# Side-chain swaps in a nanobody against a DEAD/DEAH box helicase

Target sequence: DEVGLGKTIEAGLVIHRQLLSGRANRVLILVPENLQHQWLVEMRRRFNLHVALFDAERFIESDASNPFEDTQLALVSLEWLGEDEKAQDALFAAGWDLLVVDEAHHL

Starting nanobody (VHH) sequence: QVQLQESGGGLVQPGGSLRLSCAASGSISIIILMGWYRQTPGNQRELVATIVIGDITSYADSLKGRFTISRENAENTVYLQMNSLKPEDTAIYYCKYIPARGGIRFRTYWGQGTQVTVSS

Folding the sequences together gives this model.
Amino acid sequence: DEVGLGKTIEAGLVIHRQLLSGRANRVLILVPENLQHQWLVEMRRRFNLHVALFDAERFIESDASNPFEDTQLALVSLEWLGEDEKAQDALFAAGWDLLVVDEAHHL
Amino acid sequence: QVQLQESGGGLVQPGGSLRLSCAASGSISIIILMGWYRQTPGNQRELVATIVIGDITSYADSLKGRFTISRENAENTVYLQMNSLKPEDTAIYYCKYIPARGGIRFRTYWGQGTQVTVSS
Repeated sequence: DEVGLGKTIEAGLVIHRQLLSGRANRVLILVPENLQHQWLVEMRRRFNLHVALFDAERFIESDASNPFEDTQLALVSLEWLGEDEKAQDALFAAGWDLLVVDEAHHL
Repeated sequence: QVQLQESGGGLVQPGGSLRLSCAASGSISIIILMGWYRQTPGNQRELVATIVIGDITSYADSLKGRFTISRENAENTVYLQMNSLKPEDTAIYYCKYIPARGGIRFRTYWGQGTQVTVSS
């Protein structure tokens, strides 16, 4: 099933269906920093999905060797992803079943 | 499988400029991150600049203002414009590519490196 990027509600429907069907268990969500709050609110409000927002503080405070491996639904800003090589390595080493990318259009 | 072709390195005088390029070819579906890293002997690689999906750029703090990362629209080519070069910029510069392949499998690709030497 294809996801309409840039529409949070449509993406949430896909995420929710894939989790309920068991076709996906671990979801990575990449969004611009200015959309992170909207994504958290919409996922919780519309679908009762508890999305873990990762930032530098959460990443550093984890006791796990790879904090992303303990997370079912991870939300990471595109800005932070580009800035932190340790986060890059951990994120891309973890296994994900679904990738959701929201590219805010700036043109 | 992805192949990376780096170019643009060389010998330059302090204060000069160089433009590095890195072209990716092969089986690429979505490119998550492209970037440049550099390494001097005996040290770990350090981040120079990255550009991630959505054209969001990041730079090492000490290099901001002198180096600019860019990409060609609709191409798998990333550039690093290096201005006001200093002897401490001497290093091997490596291109980094992270595409998403075959579903949600990520793989990091590194170029072979291109030498930049800044000396009077």

The target came from a gammaproteobacterial DEAD/DEAH box helicase family protein. Its site combined helical residues between Leu78 and Phe92, strand residues including Leu28, Leu98, Leu99 and Val101, and loop residues including Trp96 and Glu103. The binder's CDR1 faced target Gln88 and Phe92, CDR2 lay near target Leu78, and CDR3 reached the strands. Numbering is sequential along each chain and follows no antibody scheme. All structures and binding effects were computed, and none was measured.

## I56V and I104N

The I56V/I104N design was predicted to bind as well as the parent sequence, meaning the best design so far, which was retained. Binder Val56 kept the isoleucine's contacts with target Leu78 and Glu79. Binder Asn104 exchanged packing along target Trp96 to Leu99 for a backbone-to-backbone hydrogen bond with Trp96, while binder Lys96 gained a salt bridge to target Asp89. These polar gains may have offset the lost packing.

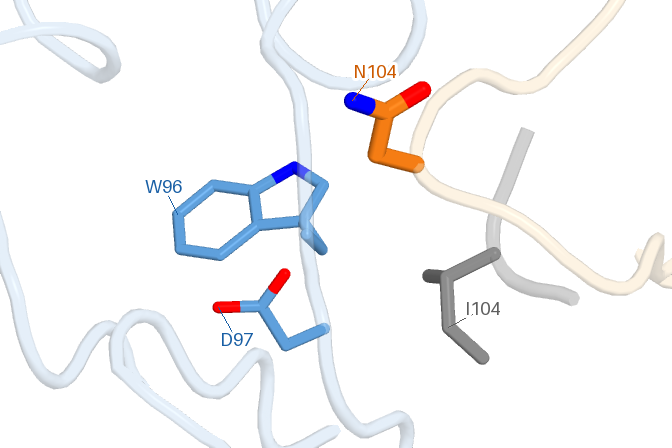
I104N beside target Trp96 and Asp97, with the old binder laid onto the new pose (old side chain gray, new one orange, target residues blue). Dashes in these pictures mark polar contacts in a single prediction; the text follows the consensus of the predictions, so the two can differ.

## T50I and G54R

The bottom line on T50I with G54R was much poorer predicted binding. In CDR2, Thr50 had hydrogen-bonded to the backbone of target Gly82, and Gly54 had grazed target Glu103. Isoleucine lacks the hydroxyl for that bond, a plausible cost, but the complex could not be modelled reliably.

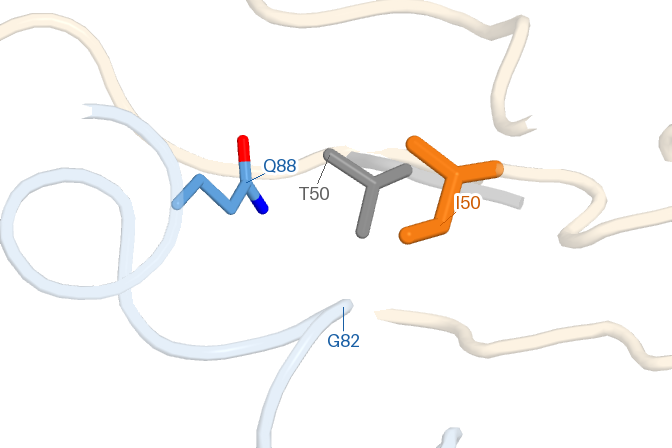
T50I with target Gly82 and Gln88.

## L33F, V52L and G54L

Together, L33F, V52L and G54L were a non-event for predicted binding and were not kept. Binder Phe33 added target Phe92 to its Gln88 contact, and binder Leu52 reached beyond target Leu78 to Leu81 and Gly82. Binder Leu54 met target Pro32, Leu78, Val101 and Glu103. Losses elsewhere, including binder Lys96's hydrogen bond to target Gln88, may have cancelled the extra packing.

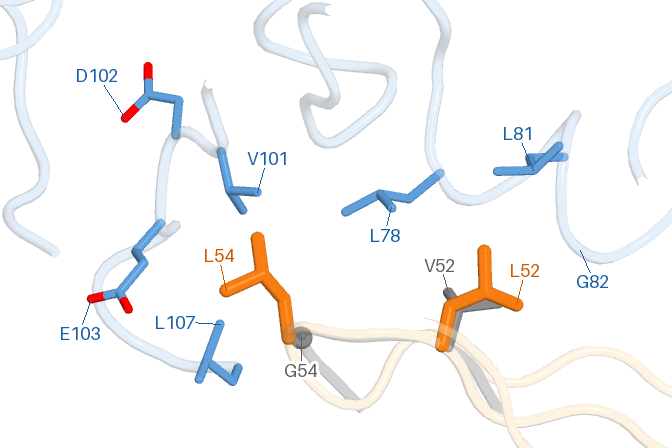
G54L and V52L among target residues including Leu78, Leu81, Val101 and Glu103.

## I32V, G54I and S58N

Modelled binding deteriorated after I32V, G54I and S58N. Binder Val32 still met target Phe92, and binder Ile54 rested against target Glu103. Binder Asn58 kept the serine's contact with target Glu83, added Gly82 and hydrogen-bonded to the Glu79 backbone. These mostly richer contacts did not explain the decline.

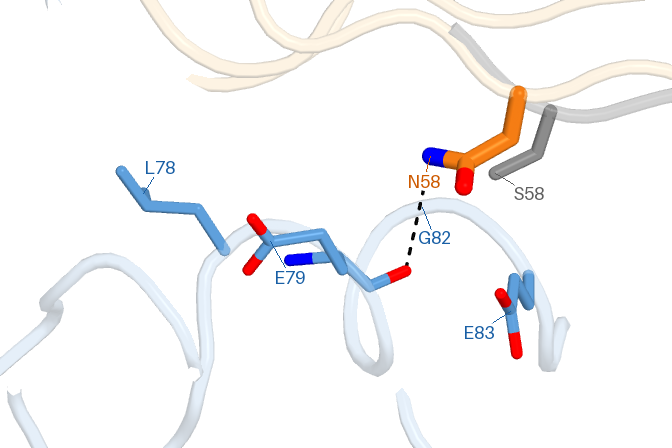
S58N with target Leu78, Glu79, Gly82 and Glu83.

## I32H, I56L and I104L

The prediction placed I32H/I56L/I104L far below the parent sequence. The binder's three isoleucines had contacted target Phe92, Leu78 and Glu79, and Trp96 to Leu99, respectively. No dependable arrangement emerged for the variant. Histidine's polarity or leucine's different branching could have disturbed the fit against these largely nonpolar patches.

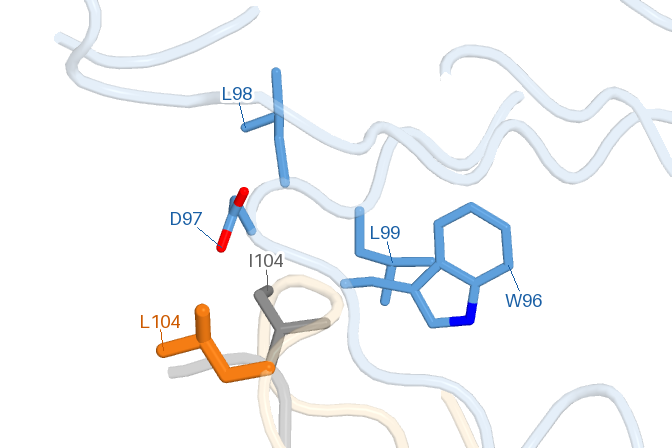
I104L near target Trp96 to Leu99, with the variant laid onto the earlier design's pose.

## L33Y and V52Q

With L33Y and V52Q present, the binder's hold was expected to loosen sharply. Binder Leu33 had lain against target Gln88, and binder Val52 against target Leu78, but their replacements could not be placed with confidence. Both swaps introduced polar groups, which may have been costly to bury without hydrogen-bond partners.

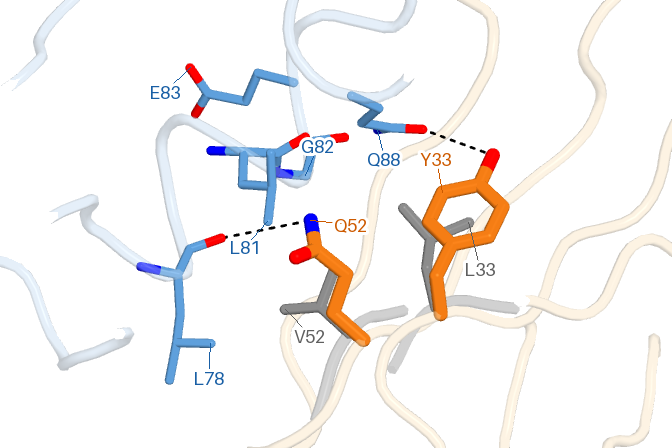
V52Q and L33Y with target Leu78, Leu81, Gly82, Glu83 and Gln88.

## I98T and A100V

The I98T/A100V design was predicted to bind more tightly and became the parent sequence. In CDR3, Thr98 preserved the isoleucine's contact with target Phe92. Binder Val100 brushed target Leu99, whereas alanine had made no lasting contact, and binder Ile104 lost target Asp97. Extra nonpolar surface near the strand may have helped, although neither swap was tested alone.

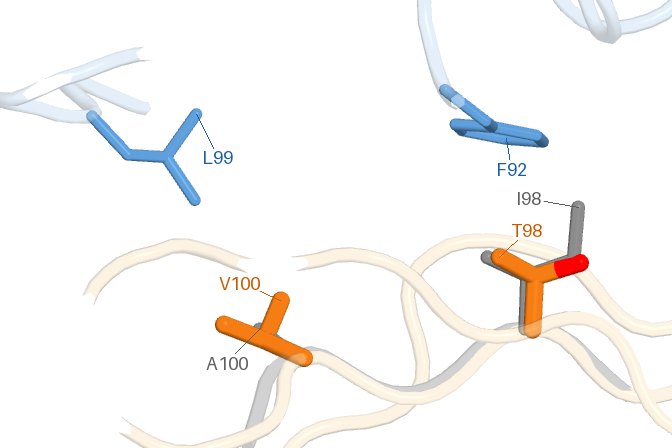
I98T and A100V with target Phe92 and Leu99.

## T50S, I53Y and F106W

For T50S, I53Y and F106W, the computed verdict was far poorer binding, with no well-defined complex. Binder Ile53 had contacted target Val101 and Glu103, while binder Phe106 had nestled among target Leu28, Phe92, Trp96 and Leu99. Larger aromatics may have crowded these sites. Serine could in principle have kept binder Thr50's hydrogen bond to target Gly82, but offered less surface for packing.

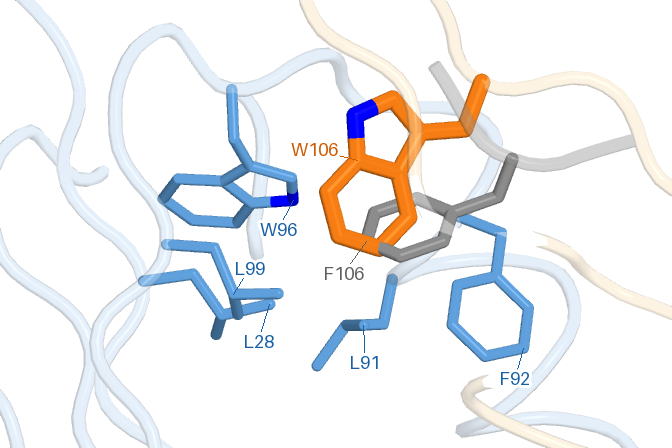
F106W with target Leu28, Leu91, Phe92, Trp96 and Leu99.

## I32A and I53V

I32A with I53V amounted to a large loss for predicted binding. Both swaps shortened binder side chains, Ile32 having met target Phe92 and Ile53 target Val101 and Glu103. Reduced hydrophobic contact was a reasonable explanation, though the variant's placement was too uncertain to confirm it.

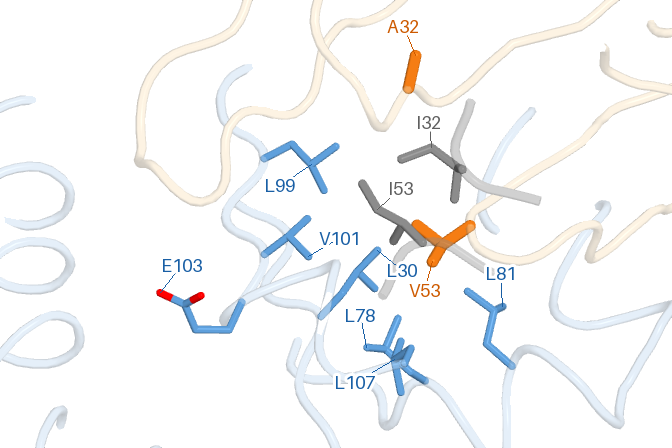
I53V and I32A with target residues including Leu30, Leu78, Val101 and Glu103.

## I56R, K96S and T98I

Computed binding deteriorated greatly after I56R, K96S and the reversion T98I, and no trustworthy pose was found. Arginine brought a long, charged side chain to the binder position facing target Leu78 and Glu79. Serine was probably too short to reproduce binder Lys96's hydrogen bond to target Gln88. The reversion restored a residue that had contacted target Phe92 in the starting complex, making it a less obvious cause.

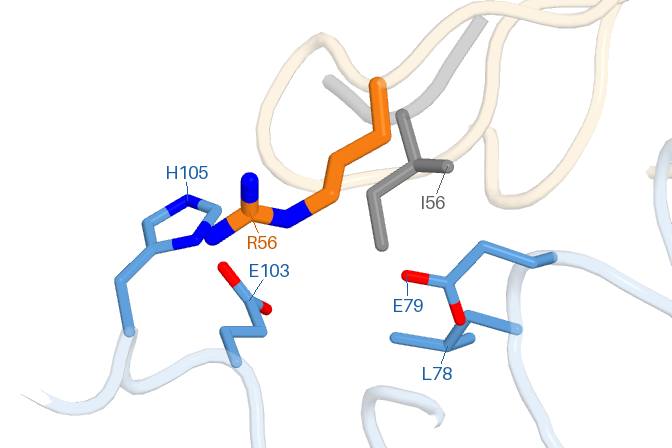
I56R near target Leu78, Glu79, Glu103 and His105, with the variant laid onto the earlier design's pose.

## I56V and I104V

Modelling placed I56V/I104V above the parent sequence, and both swaps were carried forward. Binder Val56 retained target Leu78 and Glu79. Binder Val104 lay along target Trp96, Asp97, Leu98 and Leu99, where the parent's isoleucine had engaged only Trp96 and Leu99. Since I56V had brought no gain alongside I104N, a compact nonpolar residue at 104 may have mattered, although the two designs had different parents.

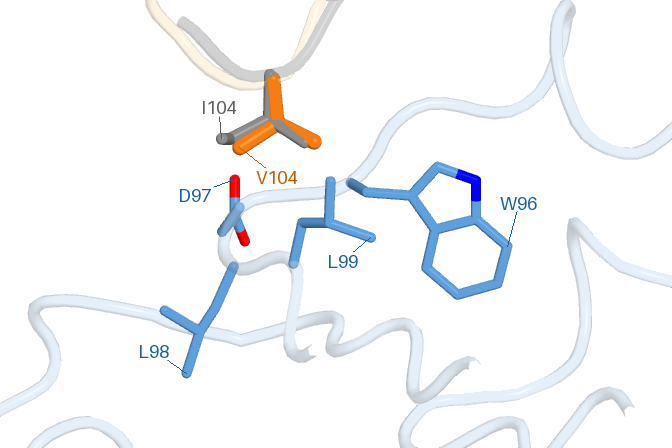
I104V with target Trp96, Asp97, Leu98 and Leu99.

## I30N, G102R and G103L

Given I30N, G102R and G103L, the binder's hold was expected to tighten, and this design became the parent sequence. Binder positions 30 and 102 made no persistent target contact before or after, and Leu103 only skimmed target Trp96, as glycine had. The contacts left the gain unexplained, though replacing two glycines might have stiffened CDR3.

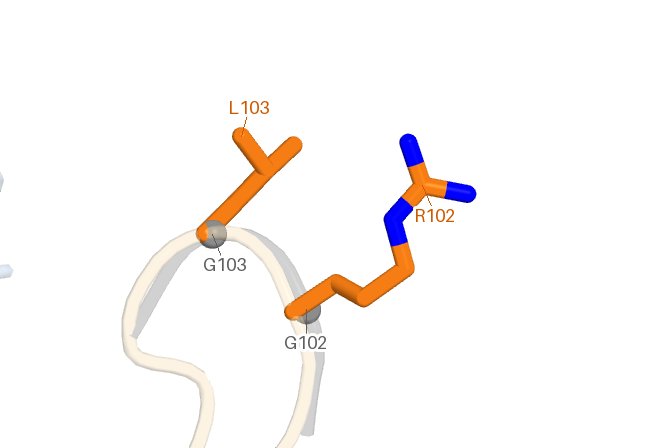
G103L and G102R, with no target residue near enough to be drawn.

## V52I and F106Y

The V52I/F106Y design was predicted to bind much less tightly than the parent sequence. Binder residue 52 shifted from target Leu78 to Leu81 and Gly82, and binder Thr50 lost its packing against Gly82. Binder Tyr106 kept target Phe92 but lost Leu28 and Leu91, suggesting that its hydroxyl suited this hydrophobic pocket poorly. Either swap could have contributed.

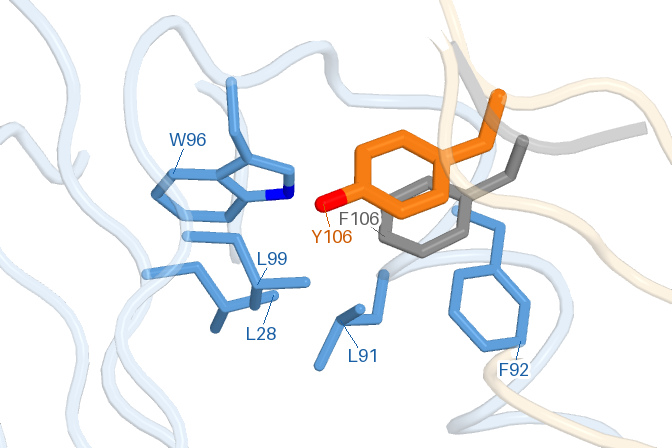
F106Y with target Leu28, Leu91, Phe92, Trp96 and Leu99.

## I32A and T50V

The upshot of I32A with T50V was far weaker predicted binding, without a credible bound arrangement. Alanine removed most of the binder side chain that had met target Phe92. Valine resembled binder Thr50 in shape but lacked its hydroxyl for bonding to the target's Gly82 backbone. The two likely costs could not be separated.

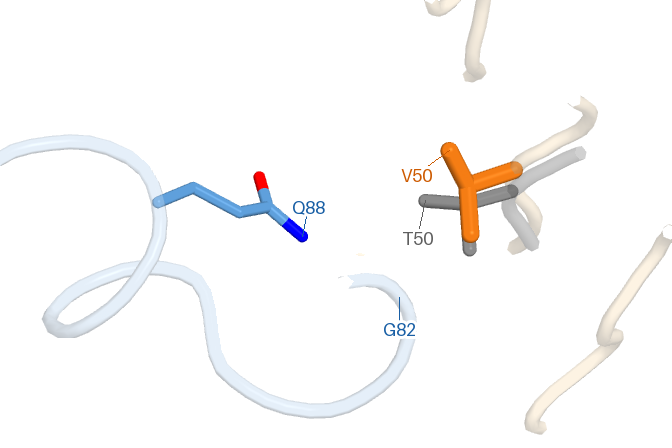
T50V near target Gly82 and Gln88, with the variant laid onto the earlier design's pose.

## L103F and F106G

L103F with F106G represented a heavy loss for modelled binding. Binder Phe103 made only glancing contact with target Trp96 and Asp97, little more than leucine had. Binder Gly106 formed a backbone-to-backbone hydrogen bond with target Phe92, but the ring that had met Leu28, Leu91 and Phe92 was gone. Emptying that pocket probably outweighed both this bond and a new salt bridge from binder Lys96 to target Asp89.

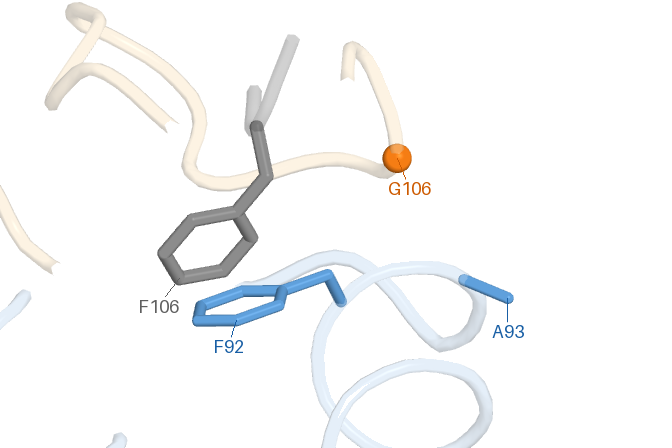
F106G near target Phe92 and Ala93, with the old binder laid onto the new pose.

## L33A and D55E

Predicted binding fell steeply after L33A and D55E. Binder Ala33 scarcely reached target Gln88 and Phe92, which leucine had covered, while binder position 55 still lacked a stable contact. In the framework, Tyr37 lost its hydrogen bond to target Gln88 and Arg45 its salt bridge to target Glu85, although binder Lys96 paired with target Asp89. Leu33 may therefore have supported the binder's neighbouring contacts as well as its own.

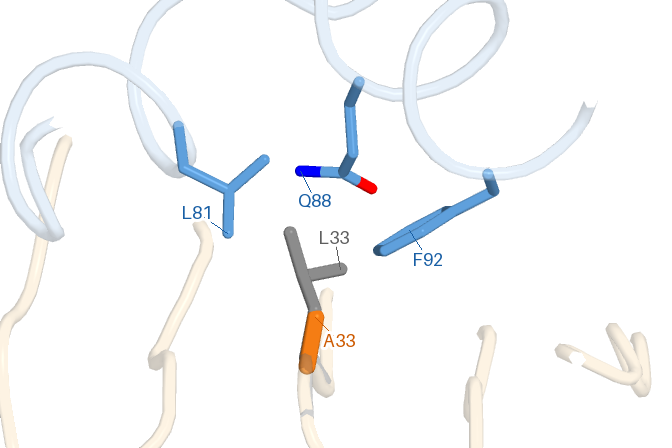
L33A with target Leu81, Gln88 and Phe92.

## S29D, T98V and R107N

The calculation put S29D/T98V/R107N level with the parent sequence, which was retained. Binder positions 29 and 107 had no sustained target contact in either design. Binder Val98 met target Phe92 as the similarly shaped threonine had, suggesting that the hydroxyl was dispensable.

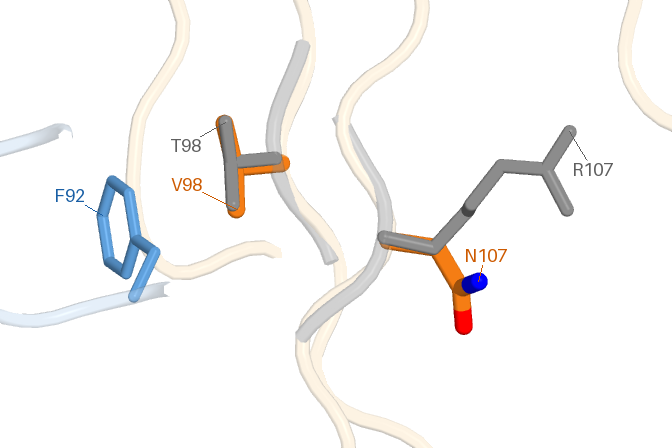
T98V and R107N with target Phe92.

## Final design and preferences of the site

The best design arose from the I30N/G102R/G103L step and also carried I56V, I98T, A100V and I104V. It was predicted to bind far better than the starting nanobody, with a confidently modelled interface.

Final sequence: QVQLQESGGGLVQPGGSLRLSCAASGSISNIILMGWYRQTPGNQRELVATIVIGDVTSYADSLKGRFTISRENAENTVYLQMNSLKPEDTAIYYCKYTPVRRLVRFRTYWGQGTQVTVSS

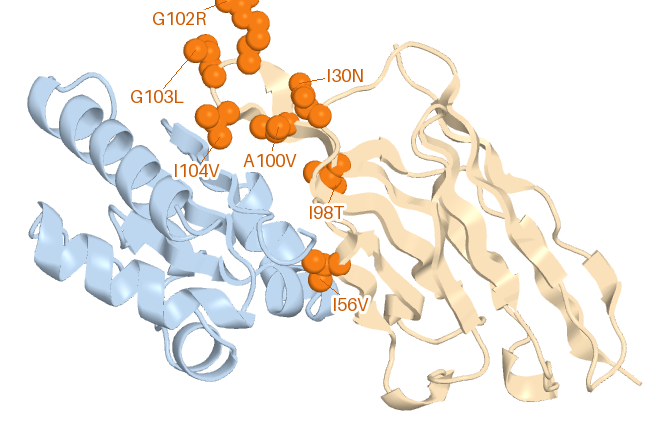
The final complex, with the target pale blue, the binder pale orange and side chains that differ from the start as orange spheres.

The predictions favored closely fitted hydrophobic side chains supported by a few polar bonds, though every preference was inferred from grouped swaps. Around target Phe92, they favored binder Ile32, Leu33 (with phenylalanine tolerated), threonine or valine at 98, and Phe106, which also reached target Leu28 and Leu91. Near target Leu99, they favored compact valines at binder positions 100 and 104. In CDR2, aliphatic Val52 (or leucine) and Val56 covered target Leu78, while binder Ile53 covered target Val101. The polar anchors were binder Thr50 to the target's Gly82 backbone, binder Tyr37 and Lys96 to target Gln88, and binder Arg45 to target Glu85.

Designs fared poorly in the predictions when they replaced binder Thr50, Ile53, Lys96 or Phe106, shortened binder Ile32 or Leu33, or put polar groups at binder positions 32, 33, 52 or 56. Added bulk at binder position 54 and a salt bridge to target Asp89 never accompanied an improvement. The predictions thus favored preserving the hydrophobic core and its polar anchors while adjusting CDR3 between positions 98 and 104.